Scientist: The target is UPF0235 protein DCQ77_11960, from Betaproteobacteria.

Target sequence: MQFEPEQARILLYVQPGASSSEIVGLHDGALKLRVAAAAVDGKANTMVCHLIADAFALPRRCVKITVGAKSRRKTIIITPLDGEAAQKLEEMGKRYDKSS

Starting minibinder: QSFREFFREMMELMREAFEEIKGGKGEEAREAVNKLEKALQNKMEKIIKEKGFDPEEARQLFNIFFQLFYIKVGSYLNQ

Colleague: Every structure and outcome here comes from a computational prediction, not a measurement.

Scientist: The first trial is F3M/E57Q/L61M. Binder Phe3, in helix 1, lies against target Ile23, Val24 and Gly25, while Glu57 and Leu61, in helix 3, meet target Leu26. Is this an improvement?

Colleague: No, it's a predicted step backward. The binder shifts, and although Met61 touches target Gly25 and Leu26, Met3 and Gln57 only graze the surface. Methionine may cover that strand less well than a flat ring.

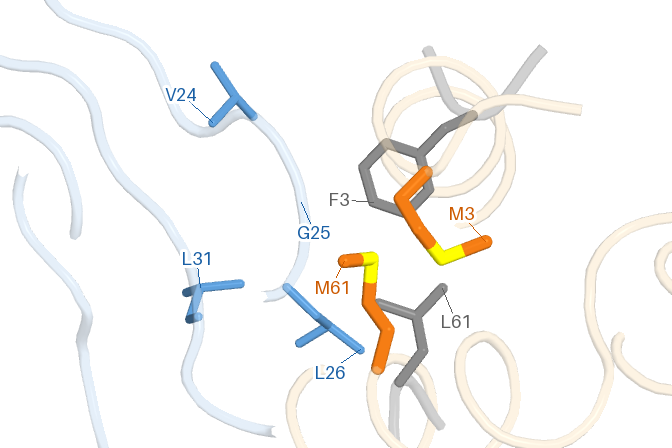
F3M and L61M near target Val24, Gly25 and Leu26, with old side chains gray, new ones orange and target residues blue. Each close-up shows one of several predicted models, with close polar atoms joined by dashes; only those that persist from model to model count as bonds in the text.

Scientist: F3L/F62Y/S75P changes binder Phe3 again. In helix 3, Phe62 has no steady contact and Ser75 brushes target Pro80 and Leu81. What happens to the complex?

Colleague: It weakens in the prediction, and no reliable placement emerges. Proline may disrupt the helix, or the ring at position 3 may be missed.

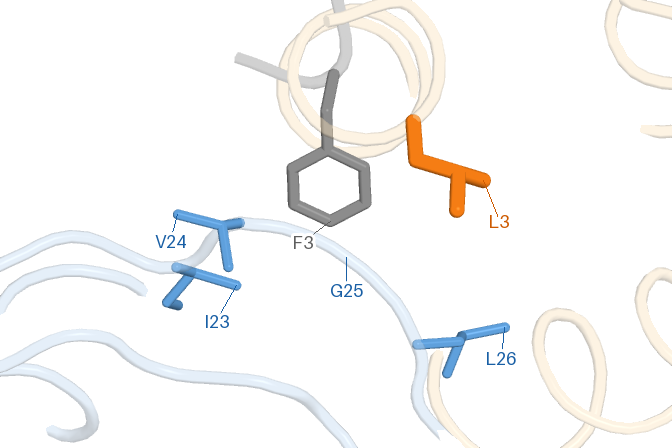
F3L beside target Ile23, Val24 and Gly25.

Scientist: Q60W/I64V sits in helix 3. Gln60 skims target Leu26 and Gly29, and Ile64 rests on target Ile10 and Phe56. A stronger or weaker candidate?

Colleague: Much weaker, the model suggests, with the docking uncertain. Tryptophan could crowd the edge, and the smaller valine could underfill the hydrophobic center.

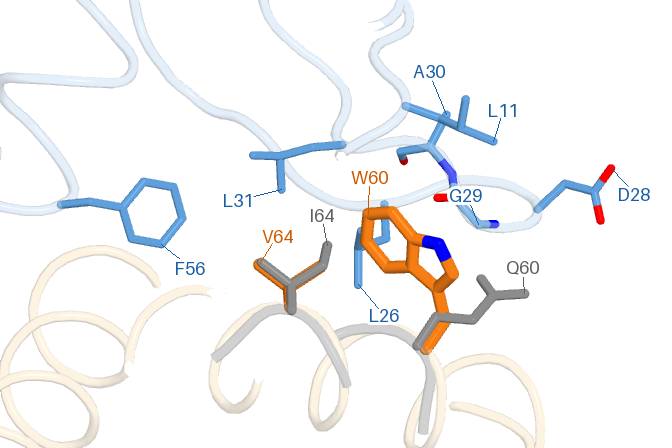
Q60W and I64V near target Leu26, Gly29 and Phe56.

Scientist: F3M/Q67M alters the same ring and Gln67, in helix 3, which touches target Ala8 and hydrogen-bonds to the backbone of target Arg9. How does binding change?

Colleague: Predicted binding erodes sharply, leaving no trustworthy arrangement. Methionine cannot replace glutamine's hydrogen bond, though either mutation could be responsible.

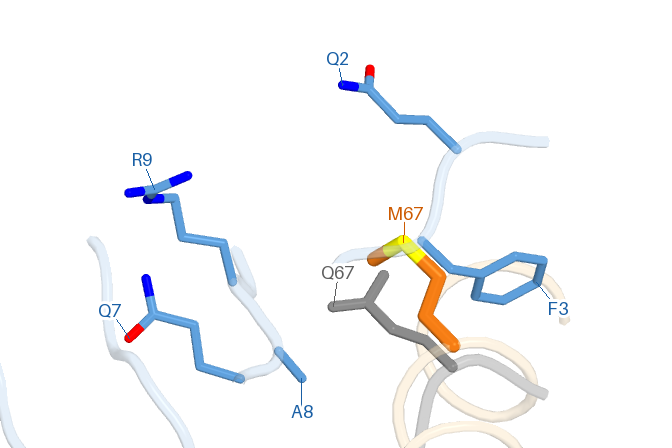
Q67M beside target Ala8 and Arg9.

Scientist: A29R/G74R replaces residues in helices 2 and 3, neither in steady contact with the target. Tighter or looser?

Colleague: Tighter, as modelled, so this becomes the running best. Arg29 makes no lasting contact, but Arg74 reaches target Glu6. A positive side chain plausibly suits that acidic loop, and replacing glycine may steady the helix.

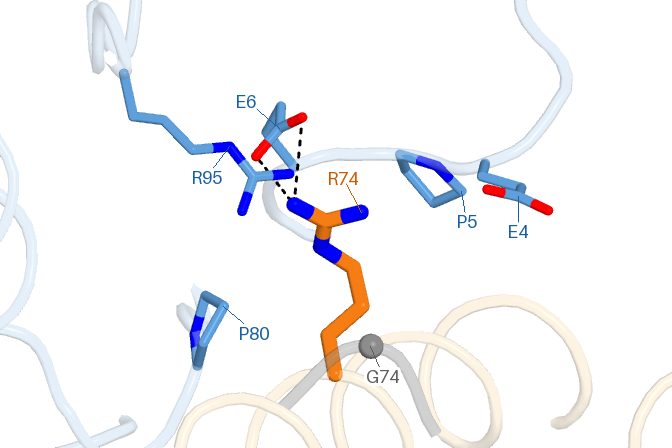
G74R near target Glu4, Pro5 and Glu6.

Scientist: Next is E57M/I71W, in helix 3. Glu57 leans on target Leu26, and Ile71 on target Gln7 and Pro80. Does it improve on the running best?

Colleague: No, it's a large predicted setback, without a dependable binding position. Tryptophan may be too bulky for the space isoleucine fills.

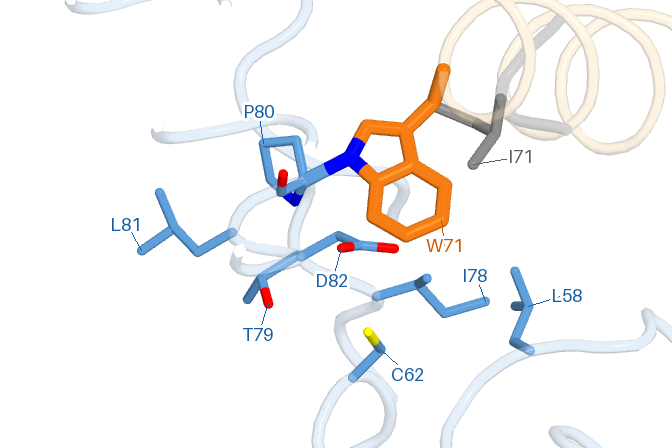
I71W near target Ile78 and Pro80.

Scientist: In F7M/Y70Q/S75A, helix 1's Phe7 starts against target Ile23, Ala55 and Phe56. In helix 3, Tyr70 touches target Glu4, and Ser75 hydrogen-bonds to target Leu81's backbone. What does this do to the complex?

Colleague: It's predicted to weaken it. Met7 keeps only target Ile23, Gln70 loses contact, and Ala75 has no hydroxyl for the hydrogen bond. Binder Met11 picks up target Ala55, apparently too little to compensate.

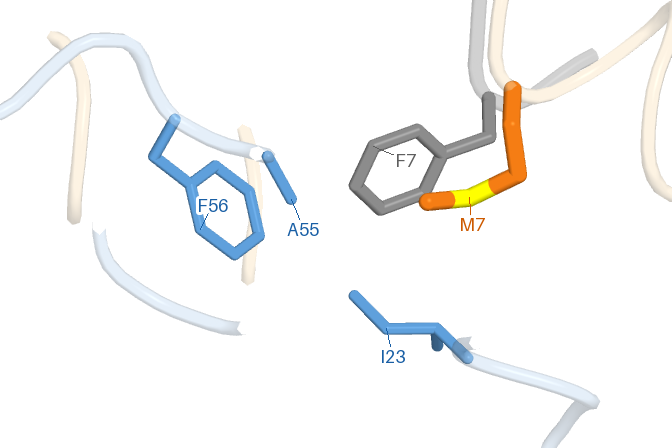
F7M beside target Ile23, Ala55 and Phe56.

Scientist: L61M/I71M replaces the helix 3 residues covering target Leu26 and target Gln7 and Pro80, respectively. Stronger or weaker?

Colleague: Far weaker, by prediction. Both methionines keep those partners, and Met71 adds target Ala8, so the contacts don't explain the drop.

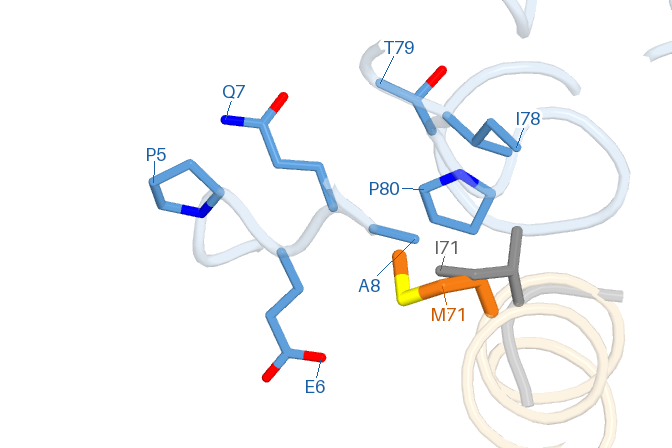
I71M near target Gln7, Ala8 and Pro80.

Scientist: F3Y/L68E/R74N changes binder Phe3, Arg74 beside target Glu6, and helix 3's Leu68, which nestles against target Ile10, Phe56 and Ile78. What's the effect on binding?

Colleague: It erodes in the model, and the binder docks differently. Tyr3 keeps the old partners and gains a backbone-to-backbone hydrogen bond with target Ile23, but Glu68 and Asn74 lose contact. A charge probably fits poorly in the hydrophobic patch leucine occupied.

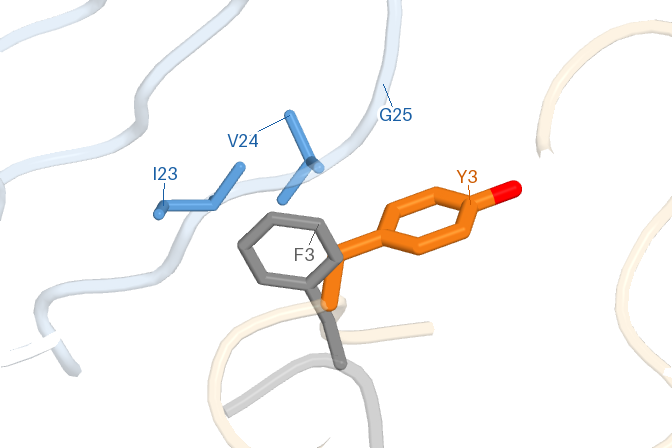
F3Y beside target Ile23, Val24 and Gly25.

Scientist: R74K/S75Y swaps the binder residues that touch target Glu6 and hydrogen-bond to target Leu81. Tighter or looser?

Colleague: Looser, computationally. Lys74 forms a salt bridge with target Glu6, while Tyr75 rests on target Pro80 without serine's hydrogen bond. That lost bond may outweigh the new charge pair.

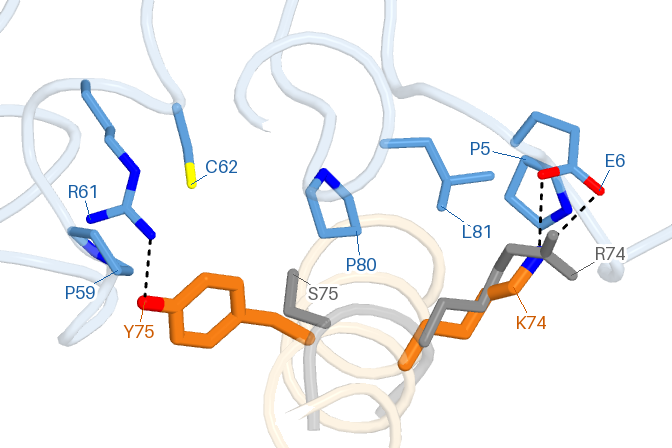
R74K and S75Y near target Glu6, Pro80 and Leu81.

Scientist: F3Y/F65Y/Q79R changes binder Phe3, helix 3's Phe65 against target Phe56, and the final residue, Gln79, which has no steady partner. An improvement?

Colleague: No, a big step backward is predicted, with the placement unresolved. The added hydroxyls may be awkward against nonpolar surfaces.

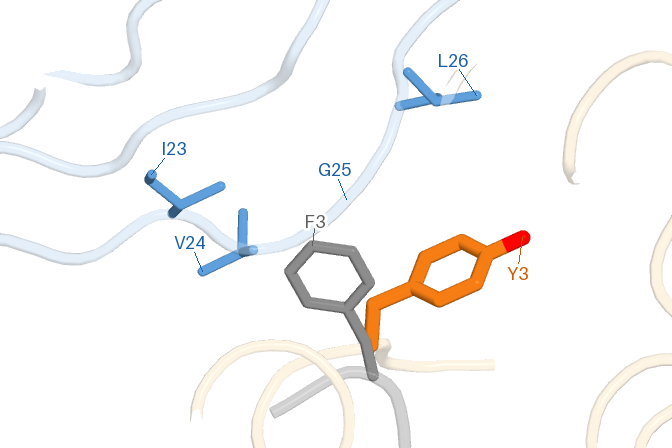
F3Y near target Ile23, Val24, Gly25 and Leu26.

Scientist: Now R4N/E57M/Q67L. Arg4, in helix 1, forms a salt bridge with target Glu22, while Glu57 touches target Leu26 and Gln67 target Ala8. What happens to the complex's strength?

Colleague: It falls steeply in the prediction, and no convincing complex appears. Neutral asparagine cannot keep the salt bridge, one possible cause among the three changes.

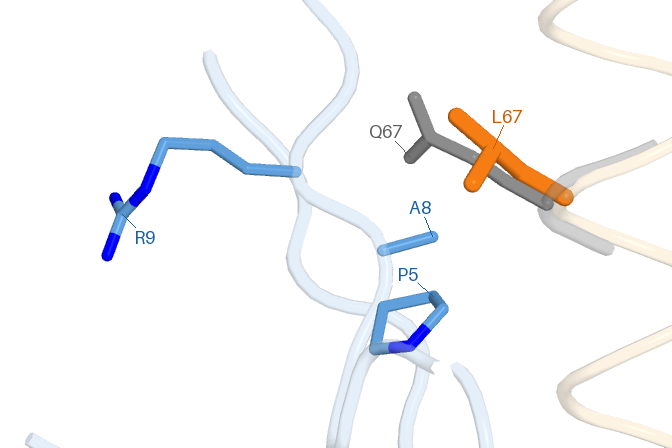
Q67L near target Ala8 and Arg9.

Scientist: F7M/N78F replaces the ring against target Ile23, Ala55 and Phe56, plus Asn78, which ends helix 3 and grazes target Pro80 and Asp82. A stronger or weaker candidate?

Colleague: Weaker, the model indicates. Met7 again keeps only target Ile23, and Phe78 finds no partner. Binder Met11 and Lys72 gain target Ala55 and Ala57, respectively, but the ring's wider coverage seems more valuable.

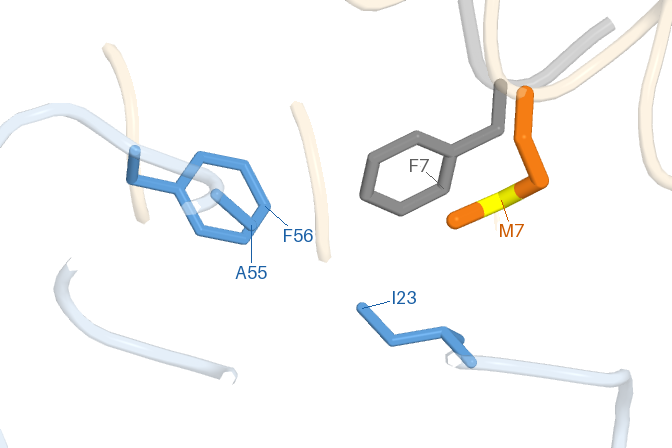
F7M against target Ile23, Ala55 and Phe56.

Scientist: F3Y/R74K alters the binder's contacts with target Ile23 through Gly25 and with target Glu6. How does binding respond?

Colleague: Predicted binding erodes badly. Tyr3 loses target Ile23, and binder Phe7 loses target Ala55 and Phe56, though binder Met14 gains the latter. Lys74 instead touches target Pro80 and hydrogen-bonds to target Pro5's backbone. Poorer seating of helix 1 may be the cost.

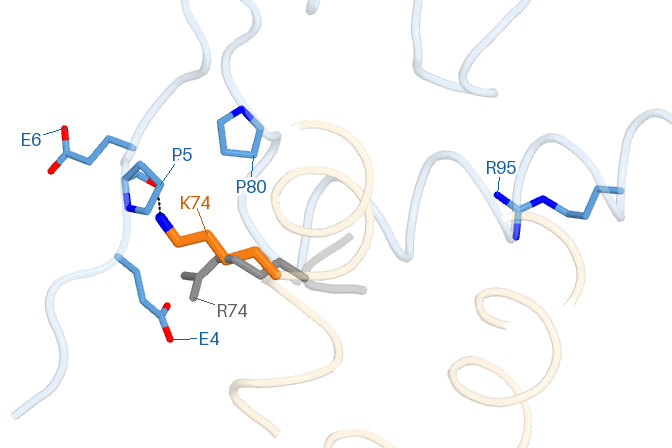
R74K near target Pro5, Glu6 and Pro80.

Scientist: N63E/Y76L changes two helix 3 residues without steady target contacts. Tighter or looser?

Colleague: Tighter, by prediction, making this the running best. Glu63 stays out of contact, while Leu76 meets target Glu90. Binder Gln67 and Lys72 gain hydrogen bonds to the backbones of target Arg9 and Phe56, and binder Tyr70 reaches target Phe3, although binder Leu68 loses target Ile78. The helix may be settling more favorably.

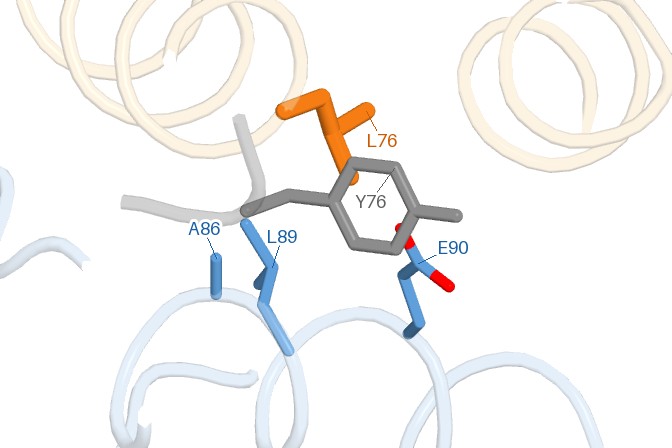
Y76L near target Ala86, Leu89 and Glu90.

Scientist: F3A/F66Y changes the ring over target Ile23 through Gly25, and helix 3's Phe66, which touches target Met1. Does it beat the running best?

Colleague: No, it's modelled as far worse. Ala3 reaches only target Gly25, Tyr66 loses contact, and nearby packing rearranges. Alanine is probably too small to cover the strand.

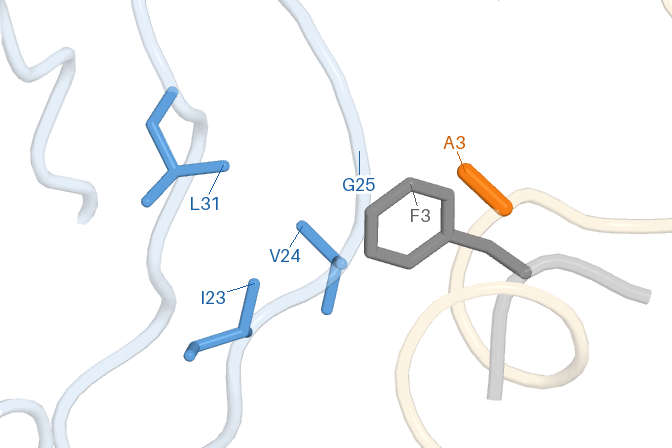
F3A beside target Ile23, Val24 and Gly25.

Scientist: In E37M/Q67Y, helix 2's Glu37 only skims target Met1, while Gln67 touches target Ala8 and hydrogen-bonds to target Arg9's backbone. What does this do to the complex?

Colleague: It's expected to weaken it. Met37 has no partner. Tyr67 touches target Phe3, Gln7 and Ala8 and hydrogen-bonds to the backbones of target Glu4 and Gln7, but the binder shifts and its Ile71 loses target Gln7 and Ala8. The larger ring may gain contacts at its neighbors' expense.

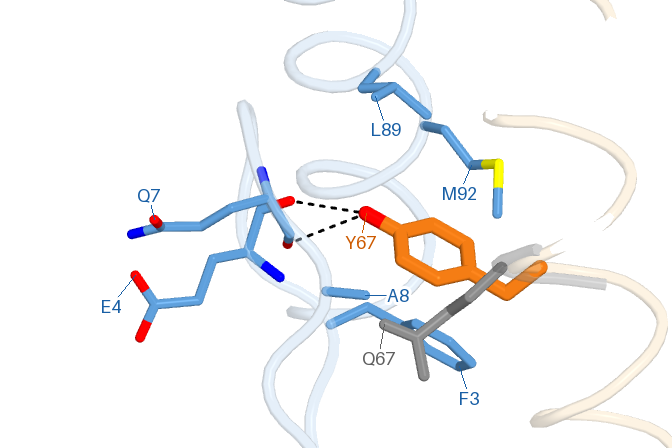
Q67Y near target Phe3, Glu4, Gln7 and Ala8.

Scientist: Consider K22R/E50S/L68I. Helix 1's Lys22 touches target Glu90, helix 2's Glu50 has no steady contact, and Leu68 sits on target Ile10 and Phe56. Stronger or weaker?

Colleague: Stronger, the prediction says, so it becomes the running best. Arg22 just grazes target Glu90, and Ser50 makes no contact. Ile68 keeps both partners and adds target Ile78, while binder Ile64 gains target Phe56. Isoleucine's branching may fit this patch better, though its contribution isn't isolated.

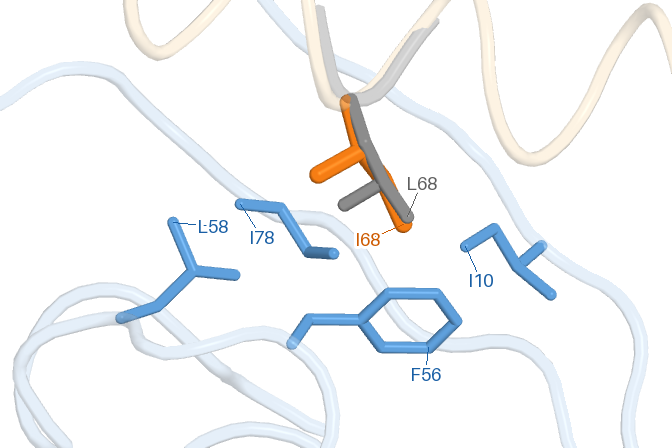
L68I among target Ile10, Phe56 and Ile78.

Scientist: F7V/M11W/F65Y changes three binder residues touching target Phe56: Phe7 and Met11 in helix 1, and Phe65 in helix 3. How does binding change?

Colleague: It erodes severely in the model. Trp11 and Tyr65 still touch target Phe56, but Val7 loses contact, and binder Glu57, Gln60 and Ile64 each lose a partner. Shrinking one side chain while enlarging others probably distorts the shared packing.

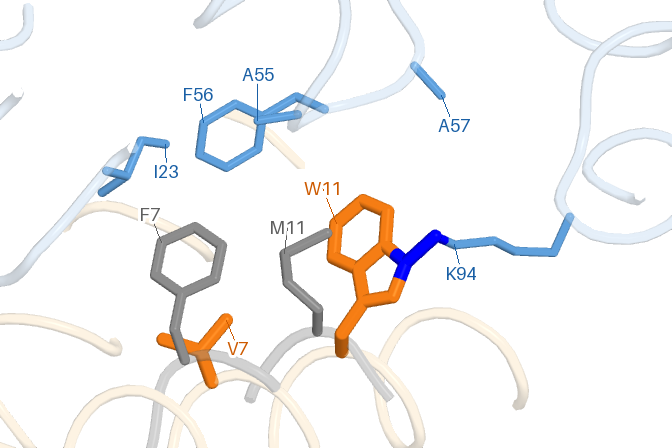
F7V and M11W near target Ile23, Ala55 and Phe56.

Scientist: Which design is best overall?

Colleague: The one carrying K22R/A29R/E50S/N63E/L68I/G74R/Y76L. It is predicted to bind far better than the start, with a confidently modelled interface.

Final sequence: QSFREFFREMMELMREAFEEIRGGKGEERREAVNKLEKALQNKMEKIIKSKGFDPEEARQLFEIFFQIFYIKVRSLLNQ

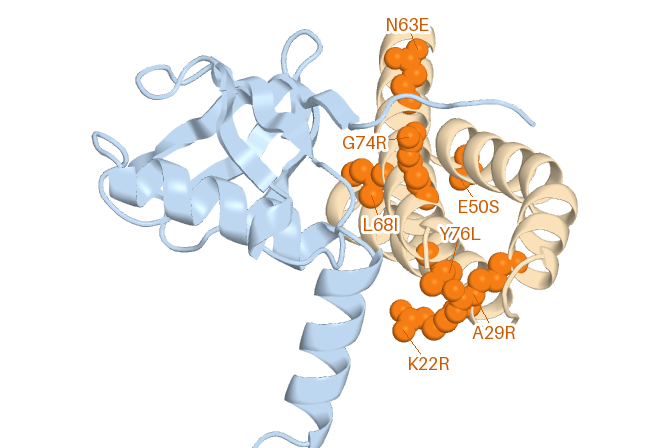
The final complex, with the target pale blue, the binder pale orange and the changed side chains as orange spheres.

Scientist: What does this target want from a binder?

Colleague: The mutations all came in groups, so individual preferences are inferences. The predictions favor a hydrophobic center around target Phe56 and Ile10, filled by binder Phe7, Met11, Ile64, Phe65 and Ile68. Beside it, they favor phenylalanine at binder position 3 over target Ile23 through Gly25, Leu61 on target Leu26, and Ile71 against target Ala8 and Pro80.

Around the rim, they favor polar side chains: binder Arg4 pairing with target Glu22, Gln67 hydrogen-bonding to target Arg9's backbone, Lys72 to the backbones of target Phe56 and Ala57, Arg74 to those of target Glu4 and Pro5, and Ser75 to that of target Leu81.

They argue against replacing the binder's rings at positions 3 and 7, putting charge at 68, adding bulk at 71, or giving up the hydrogen bonds at 67 and 75. Extra contacts alone don't ensure better predicted binding, especially when neighboring residues lose theirs.